Editing an antibody against Flowering-promoting factor 1

The target is Flowering-promoting factor 1, a small plant protein from rosids. The antibody Fv studied here sits on a patch of strands and loops that mixes hydrophobic side chains with charged and polar ones.

Target sequence: MSGVWTFKNGVMRLVENPQGETSSRKKALVHLPSGEVVSSYSMLEEILTGLGWERYYGRDPDLFQFHKRSSIDLISLPGDFSKFNSVHMYDIVIKNPNIFHVRDT

Starting antibody: VH: EVQLVESGGGLVQPGGSLRLSCAASGFTISDYMIHWVRQAPGKGLEWVASIDSSRGNTYYADSVKGRFTISADTSKNTAYLQMNSLRAEDTAVYYCAREFDSSDPYYPGFFAYWGQGTLVTVSS VL: DIQMTQSPSSLSASVGDRVTITCRASQSIFLNLAWYQQKPGKAPKLLIYSALTLQSGVPSRFSGSRSGTDFTLTISSLQPEDFATYYCQQYNGRTNTHTFGQGTKVEIK

This is the structural model for those sequences.
């Protein structure tokens, strides 16, 4: 949420956040056991592999994907880490209960 | 309706060459991966080669690499298998196949449509 | 290179029997497996794709399952038209290659 609704002189107005240069905060994926922010796919792969995930090579070679032997869950990430966003982060949280958390930076 | 019709099979001597054709109708071959699968008499199925003609990518089984070439002519809606340096173990019925139309980009659709097959016999 | 071990190579069964056929992959392939039925003189027919998903028009007595790298095709109640040879097929996304299992011939007892 990037802005605050205010009531002034009988009119509701959207006032952009005064820190409005950051009106939309970037999200970060935090690895709870270490307390560290996941800052690269190399780090993420190490963590996921330790949790039993394995690389999945599907039809689209530009994706960075993982699966588990014990489930039908598939983690599908953009190959370019710069496109790794909150949608991907929340998917990782859901598929790894109590391991990751998404927060504002 | 989706149809695939193979042709070009026949008798050929070891070391010889043969070109198989897979004429497609009911779909555009550049929209799907096309595959060749062979079956020796009384034996199981063996995948041979695949083509994605829209991207120009080709893939081969190790048993045929360097000897076989898969290609496509989109203007004729036809795929080809050029078979060179033929050996007795290449004797088989050769099928052309197309993947099922899957909307899921993460998984292959596997081979839902098949032709009738064409017999290649390599014998002196 | 991924090896597929299909078993049994043949089996005899009666109409109404529950039949299971197994394929084991030498490496993890996730859900990249299909099952085919082939009758003499005909091309294979796709039954199951993505290991678990029944192809349209295939009777519901056919089902697929996965436990790790072990895949199973089950026919819950065998019918006369089910006497055929069955093949599994895997897709290797690392190399964009395919491998079929050796086949299982299902014969009338």

All structures and all gains or losses in binding below are computed predictions, with no measurement to confirm them. Antibody residues are marked VH or VL, and unmarked residues belong to the target. Numbering runs sequentially along each chain. Each design is built on, and compared with, the best so far: the incumbent.

1. VL F30L + VL R94V is predicted to be very harmful. In the starting antibody, VL Phe30 of CDR-L1 nestles among Tyr56, His67, Ile72 and Leu74, while VL Arg94 of CDR-L3 rests against Tyr57. The edited antibody has no reliable placement on the target. Smaller aliphatic side chains may cover these surfaces poorly, but the two effects cannot be separated. The starting antibody remains the incumbent.

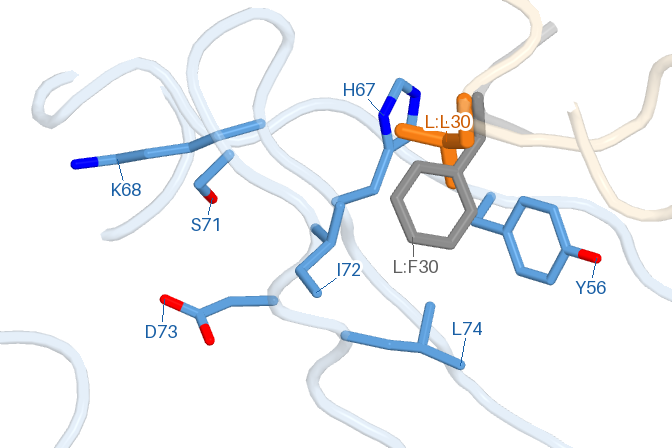
VL F30L is overlaid near Tyr56, His67, Ile72 and Leu74, with the old side chain gray, the new one orange and target residues blue. Dashes in these pictures mark polar contacts in a single prediction; a bond that most other predictions lack is treated as absent in the text.

2. VH M33F + VL N96D is predicted to be helpful. VH Met33 in CDR-H1 only grazes Arg59, whereas phenylalanine lies against it, and VH Tyr106 gains contact with Val11. VL position 96 in CDR-L3 makes no lasting contact before or after. An aromatic face and an added negative charge could each suit an arginine, so neither edit can claim the gain. Both are carried forward.

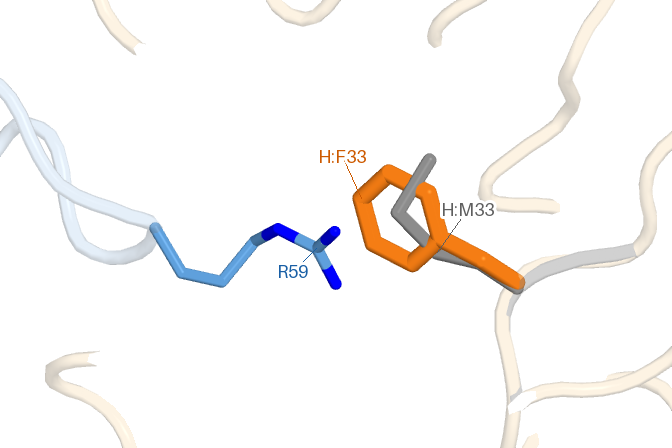
VH M33F is overlaid beside the target's Arg59.

3. VL F30Y + VL R94L comes out as very harmful in the prediction. The first edit adds a hydroxyl to the ring beside Tyr56 and Ile72. The second removes an arginine that, in this incumbent, both touches Tyr57 and hydrogen-bonds to it. No dependable complex emerges to show which matters more, and both are dropped.

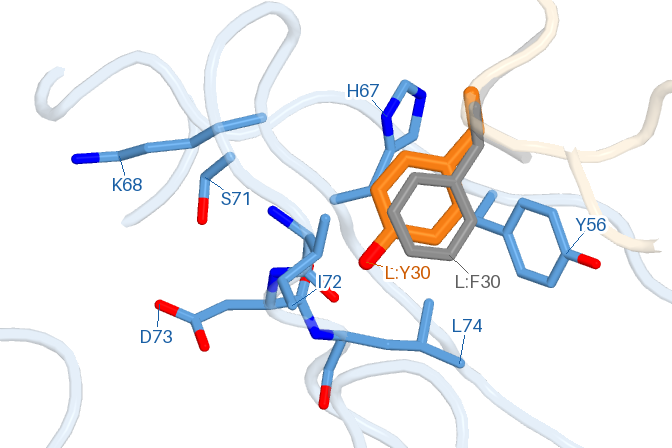
VL F30Y is overlaid among Tyr56, His67, Ile72 and Leu74.

4. For VH P105H + VL S28Q, the predicted effect is strongly harmful. VH Pro105 in CDR-H3 shares a backbone hydrogen bond with Asp60, and VL Ser28 in CDR-L1 hydrogen-bonds to His67. The new contacts are too uncertain to read. Losing proline may loosen the loop, and glutamine may be too long to replace serine.

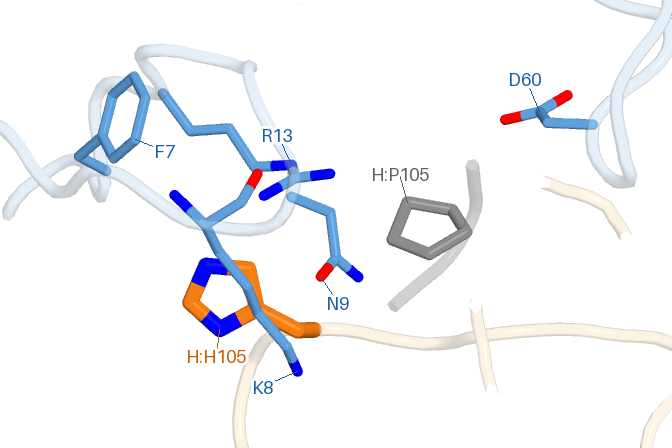
VH P105H is overlaid near Lys8, Asn9, Arg13 and Asp60.

5. VH Y107F is predicted to be very helpful. The CDR-H3 tyrosine leans on Asn9 and hydrogen-bonds to its backbone. Phenylalanine gives up that bond but contacts Val11, Arg13 and Tyr56 as well as Asn9. Next door, VH Tyr106 gains hydrogen bonds to Ser76 and the Arg59 backbone, while VL Phe30 takes over its contact with Val11. Removing the hydroxyl probably lets the ring settle into a more hydrophobic position, worth more than the lost bond. This design becomes the incumbent.

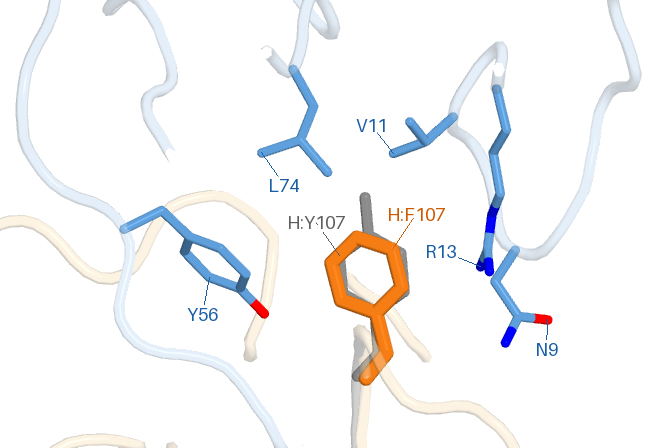
VH Y107F is shown with Asn9, Val11, Arg13 and Tyr56.

6. VL F30K alone is predicted to be severely harmful. The phenylalanine it replaces touches Val11, Tyr56, His67, Ile72 and Leu74, and with lysine the antibody finds no convincing position. This largely nonpolar patch likely needs a broad ring and offers little to compensate for burying a charge.

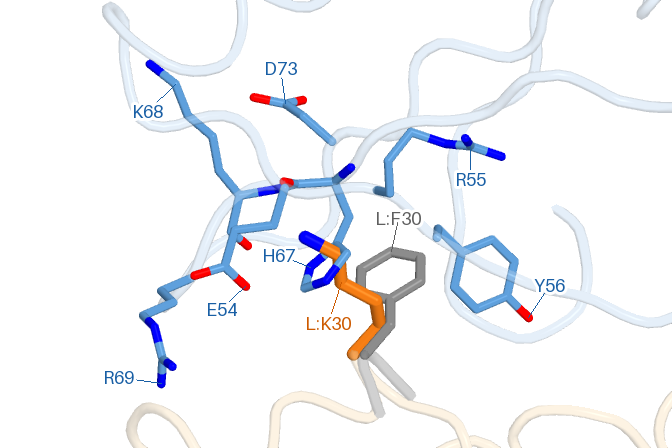
VL F30K is overlaid near Glu54, Tyr56, His67 and Asp73.

7. Prediction rates VH E99L + VL Y49A as very harmful. VH Glu99 in CDR-H3 forms a salt bridge with Arg59, whereas the framework residue VL Tyr49 only brushes Asn9. The edited complex cannot be placed with confidence. Losing the salt bridge is a plausible cause, though removing a large framework ring could also unsettle nearby loops.

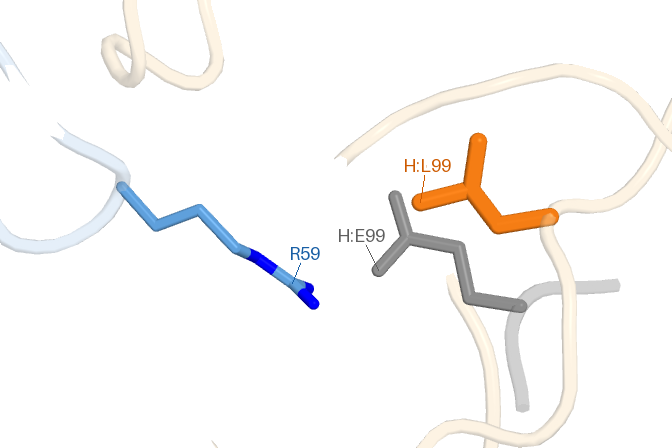
VH E99L is shown beside Arg59.

8. VL F30Y + VL Y91F is predicted to be harmless, with no clear gain. VL Tyr30 keeps the contacts with Tyr56, His67, Ile72 and Leu74, loses Val11 and adds a hydrogen bond to the Ile72 backbone. Either ring at VL position 91 in CDR-L3 just skims Gly58 and Arg59. Tyrosine thus seems acceptable at VL position 30, which casts suspicion on VL R94L in design 3. The incumbent stays.

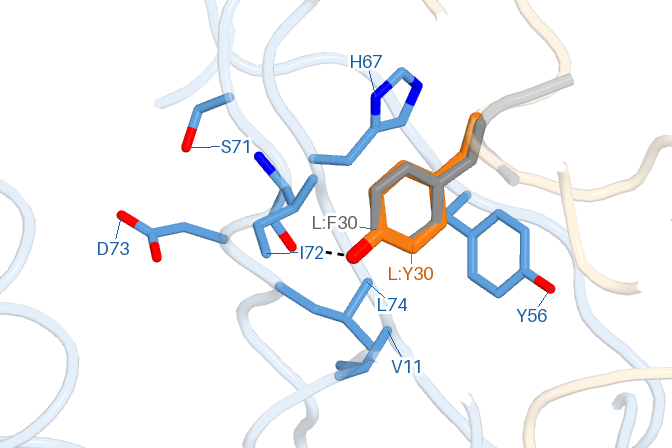
VL F30Y is shown with Val11, Tyr56, His67, Ile72 and Leu74.

9. VH D104N + VL R94L has a strongly harmful predicted effect. VH Asp104 in CDR-H3 hydrogen-bonds to Asn9 and forms a salt bridge with Arg13. Neutral asparagine does neither and merely grazes Met12. The bond from VH Pro105 to Asp60 also goes, and new contacts with Trp5, Phe7 and Met12 elsewhere do not appear to compensate. VL Leu94 still lies against Tyr57, so the visible damage points toward the lost VH charge, without clearing the VL edit.

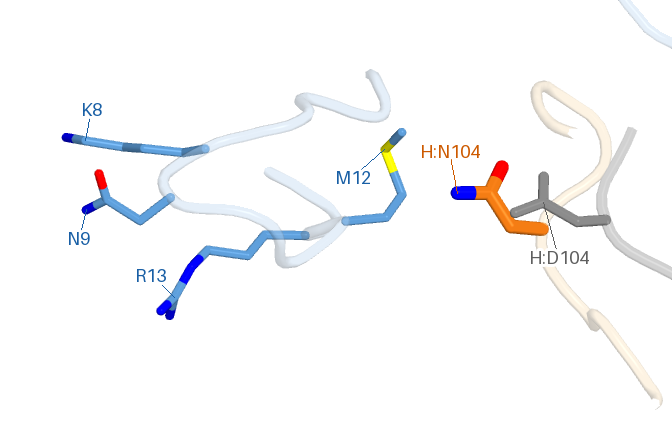
VH D104N is shown with Lys8, Asn9, Met12 and Arg13.

10. VH Y106F + VL F30Y is expected to be very harmful. VH Tyr106 lies across Arg13, Leu63, Leu74 and Ser76, bonds through its backbone to Tyr56 and Arg59, and hydrogen-bonds to Ser76. The edited antibody has no trustworthy placement. Because VL F30Y was tolerated in design 8, the missing VH hydroxyl and its bond to Ser76 are the likelier cause. The same tyrosine-to-phenylalanine swap need not suit neighbouring positions.

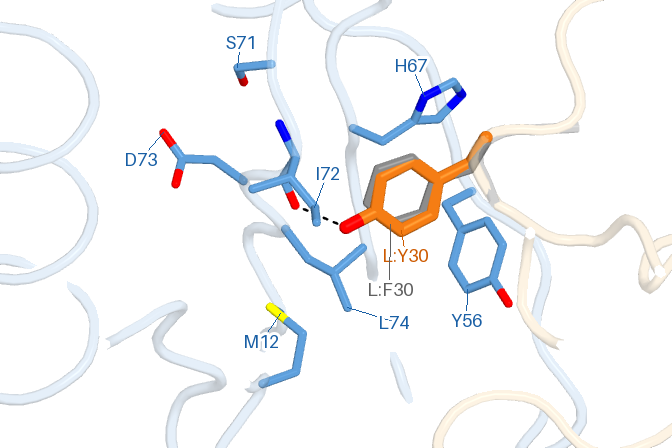
VL F30Y is shown near Met12, Tyr56, His67, Ile72 and Leu74.

11. With VL Y91F + VL R94L, the prediction is again very harmful. VL Tyr91 hardly reaches Gly58 and Arg59, VL Arg94 rests on Tyr57, and their replacements yield no reliable complex. VL Y91F was tolerated in design 8, so losing the arginine is the likelier problem, although its modest contact does not explain so large an effect.

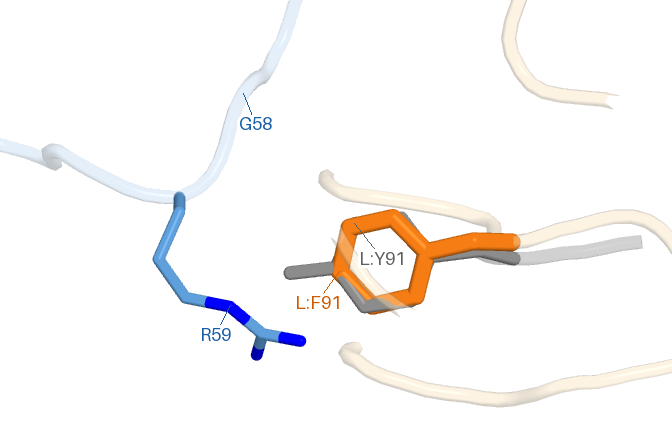
VL Y91F is shown beside Gly58 and Arg59.

12. VH D101E + VH F107Y is predicted to be highly harmful. VH Asp101 in CDR-H3 forms a salt bridge with Lys8, but the longer glutamate holds no steady contact. The restored tyrosine keeps only Val11 of the phenylalanine's partners, and the loop loses hydrogen bonds to Asn9, Arg59 and Asp60. Undoing design 5 could explain much of this, leaving the cost of glutamate uncertain.

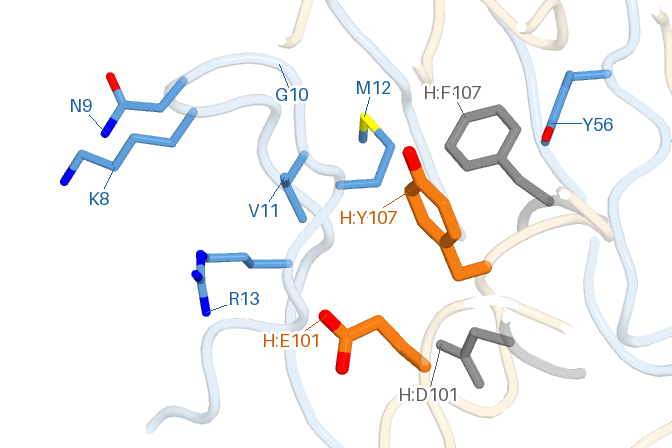
VH D101E + VH F107Y is shown with Lys8, Asn9, Val11, Arg13 and Tyr56.

13. The computed effect of VH D104E + VL Y49L is very harmful. Glutamate keeps the charge, yet loses aspartate's bond to Asn9 and scarcely reaches Arg13. VL Leu49 gives up a faint contact with Asn9. The antibody shifts, breaking backbone bonds from VH Pro105 to Asp60 and from VH Tyr106 to Tyr56. Together with design 9, this suggests that VH position 104 needs both negative charge and short reach, though neither design isolates it.

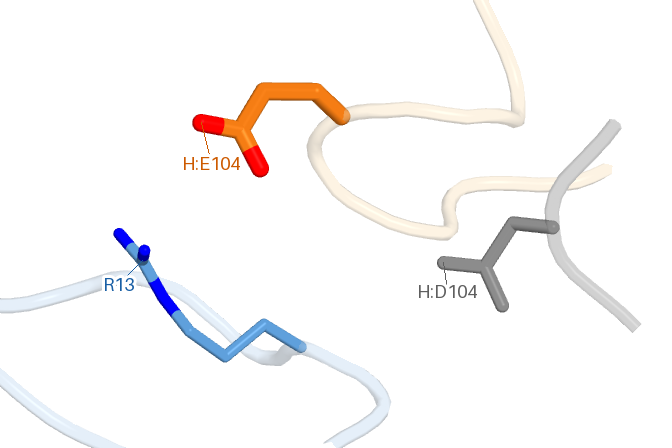
VH D104E is overlaid beside Arg13.

14. VH F33M is predicted to be harmless, leaving binding about level. Restoring methionine reduces the packing against Arg59 to a glancing touch, so the ring seems dispensable here. The gain in design 2 may have owed something to VL N96D, or the ring may have mattered more before VH Y107F. The incumbent keeps its phenylalanine.

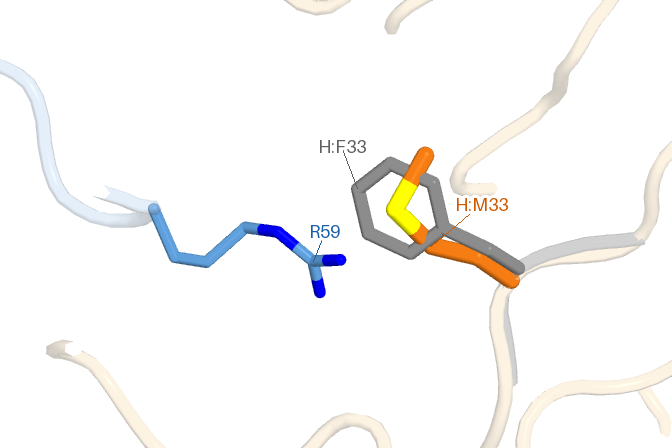
VH F33M is shown beside Arg59.

15. VH P108E + VL D96E is predicted to be very harmful. Both original residues, in CDR-H3 and CDR-L3 respectively, only brush Arg59. Both glutamates press against it, and VL Glu96 adds a salt bridge. However, the antibody shifts: VH Asp104 loses Asn9, VH Pro105 loses Asp60 and VH Tyr106 loses Arg13. New contacts with Tyr57, Ile72 and Leu74 appear, but the gains seem not to repay the disruption of CDR-H3.

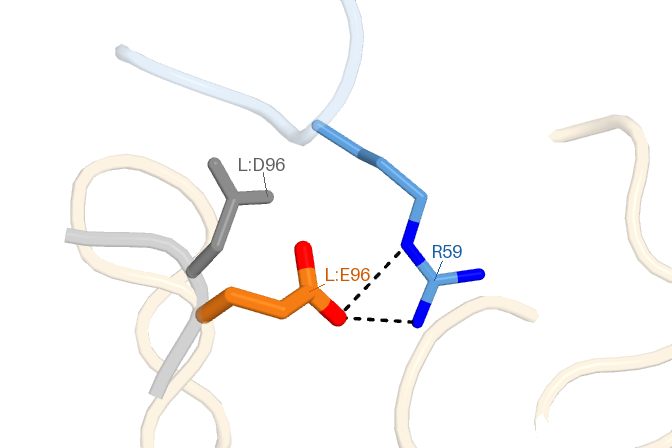
VL D96E is shown beside Arg59.

The best overall is design 5, which carries VH M33F + VH Y107F + VL N96D. Its predicted binding is far better than that of the starting antibody, with moderate confidence in the modelled interface.

Final antibody: VH: EVQLVESGGGLVQPGGSLRLSCAASGFTISDYFIHWVRQAPGKGLEWVASIDSSRGNTYYADSVKGRFTISADTSKNTAYLQMNSLRAEDTAVYYCAREFDSSDPYFPGFFAYWGQGTLVTVSS VL: DIQMTQSPSSLSASVGDRVTITCRASQSIFLNLAWYQQKPGKAPKLLIYSALTLQSGVPSRFSGSRSGTDFTLTISSLQPEDFATYYCQQYNGRTDTHTFGQGTKVEIK

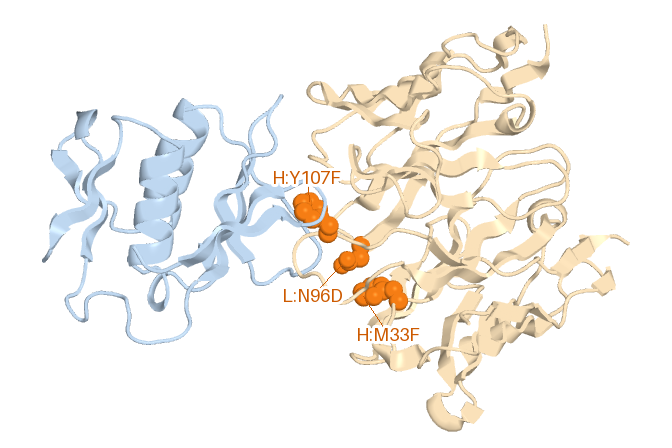
The whole complex shows the target in pale blue and the antibody in pale orange, with VH Phe33, VH Phe107 and VL Asp96 as orange spheres.

Against this target, the predictions favor an aromatic core. That means phenylalanine at VH 107 against Val11 and Tyr56, tyrosine at VH 106 reaching Leu63, Leu74 and Ser76, and phenylalanine or tyrosine at VL 30 beside His67 and Ile72. Single edits support the ring choice at VH 107 and argue against lysine at VL 30.

Around that core, on the less certain evidence of paired edits, they favor acids matched to the target's basic residues: VH Glu99 with Arg59, VH Asp101 with Lys8 and VH Asp104 with Arg13. They also favor keeping VL Arg94 on Tyr57 and VL Ser28 by His67, while VH 33 and VL 91 allow some latitude. The changes to avoid are lengthening or neutralizing those acids, replacing the CDR-H3 prolines, and adding contacts with Arg59 at the expense of that loop's existing hydrogen bonds.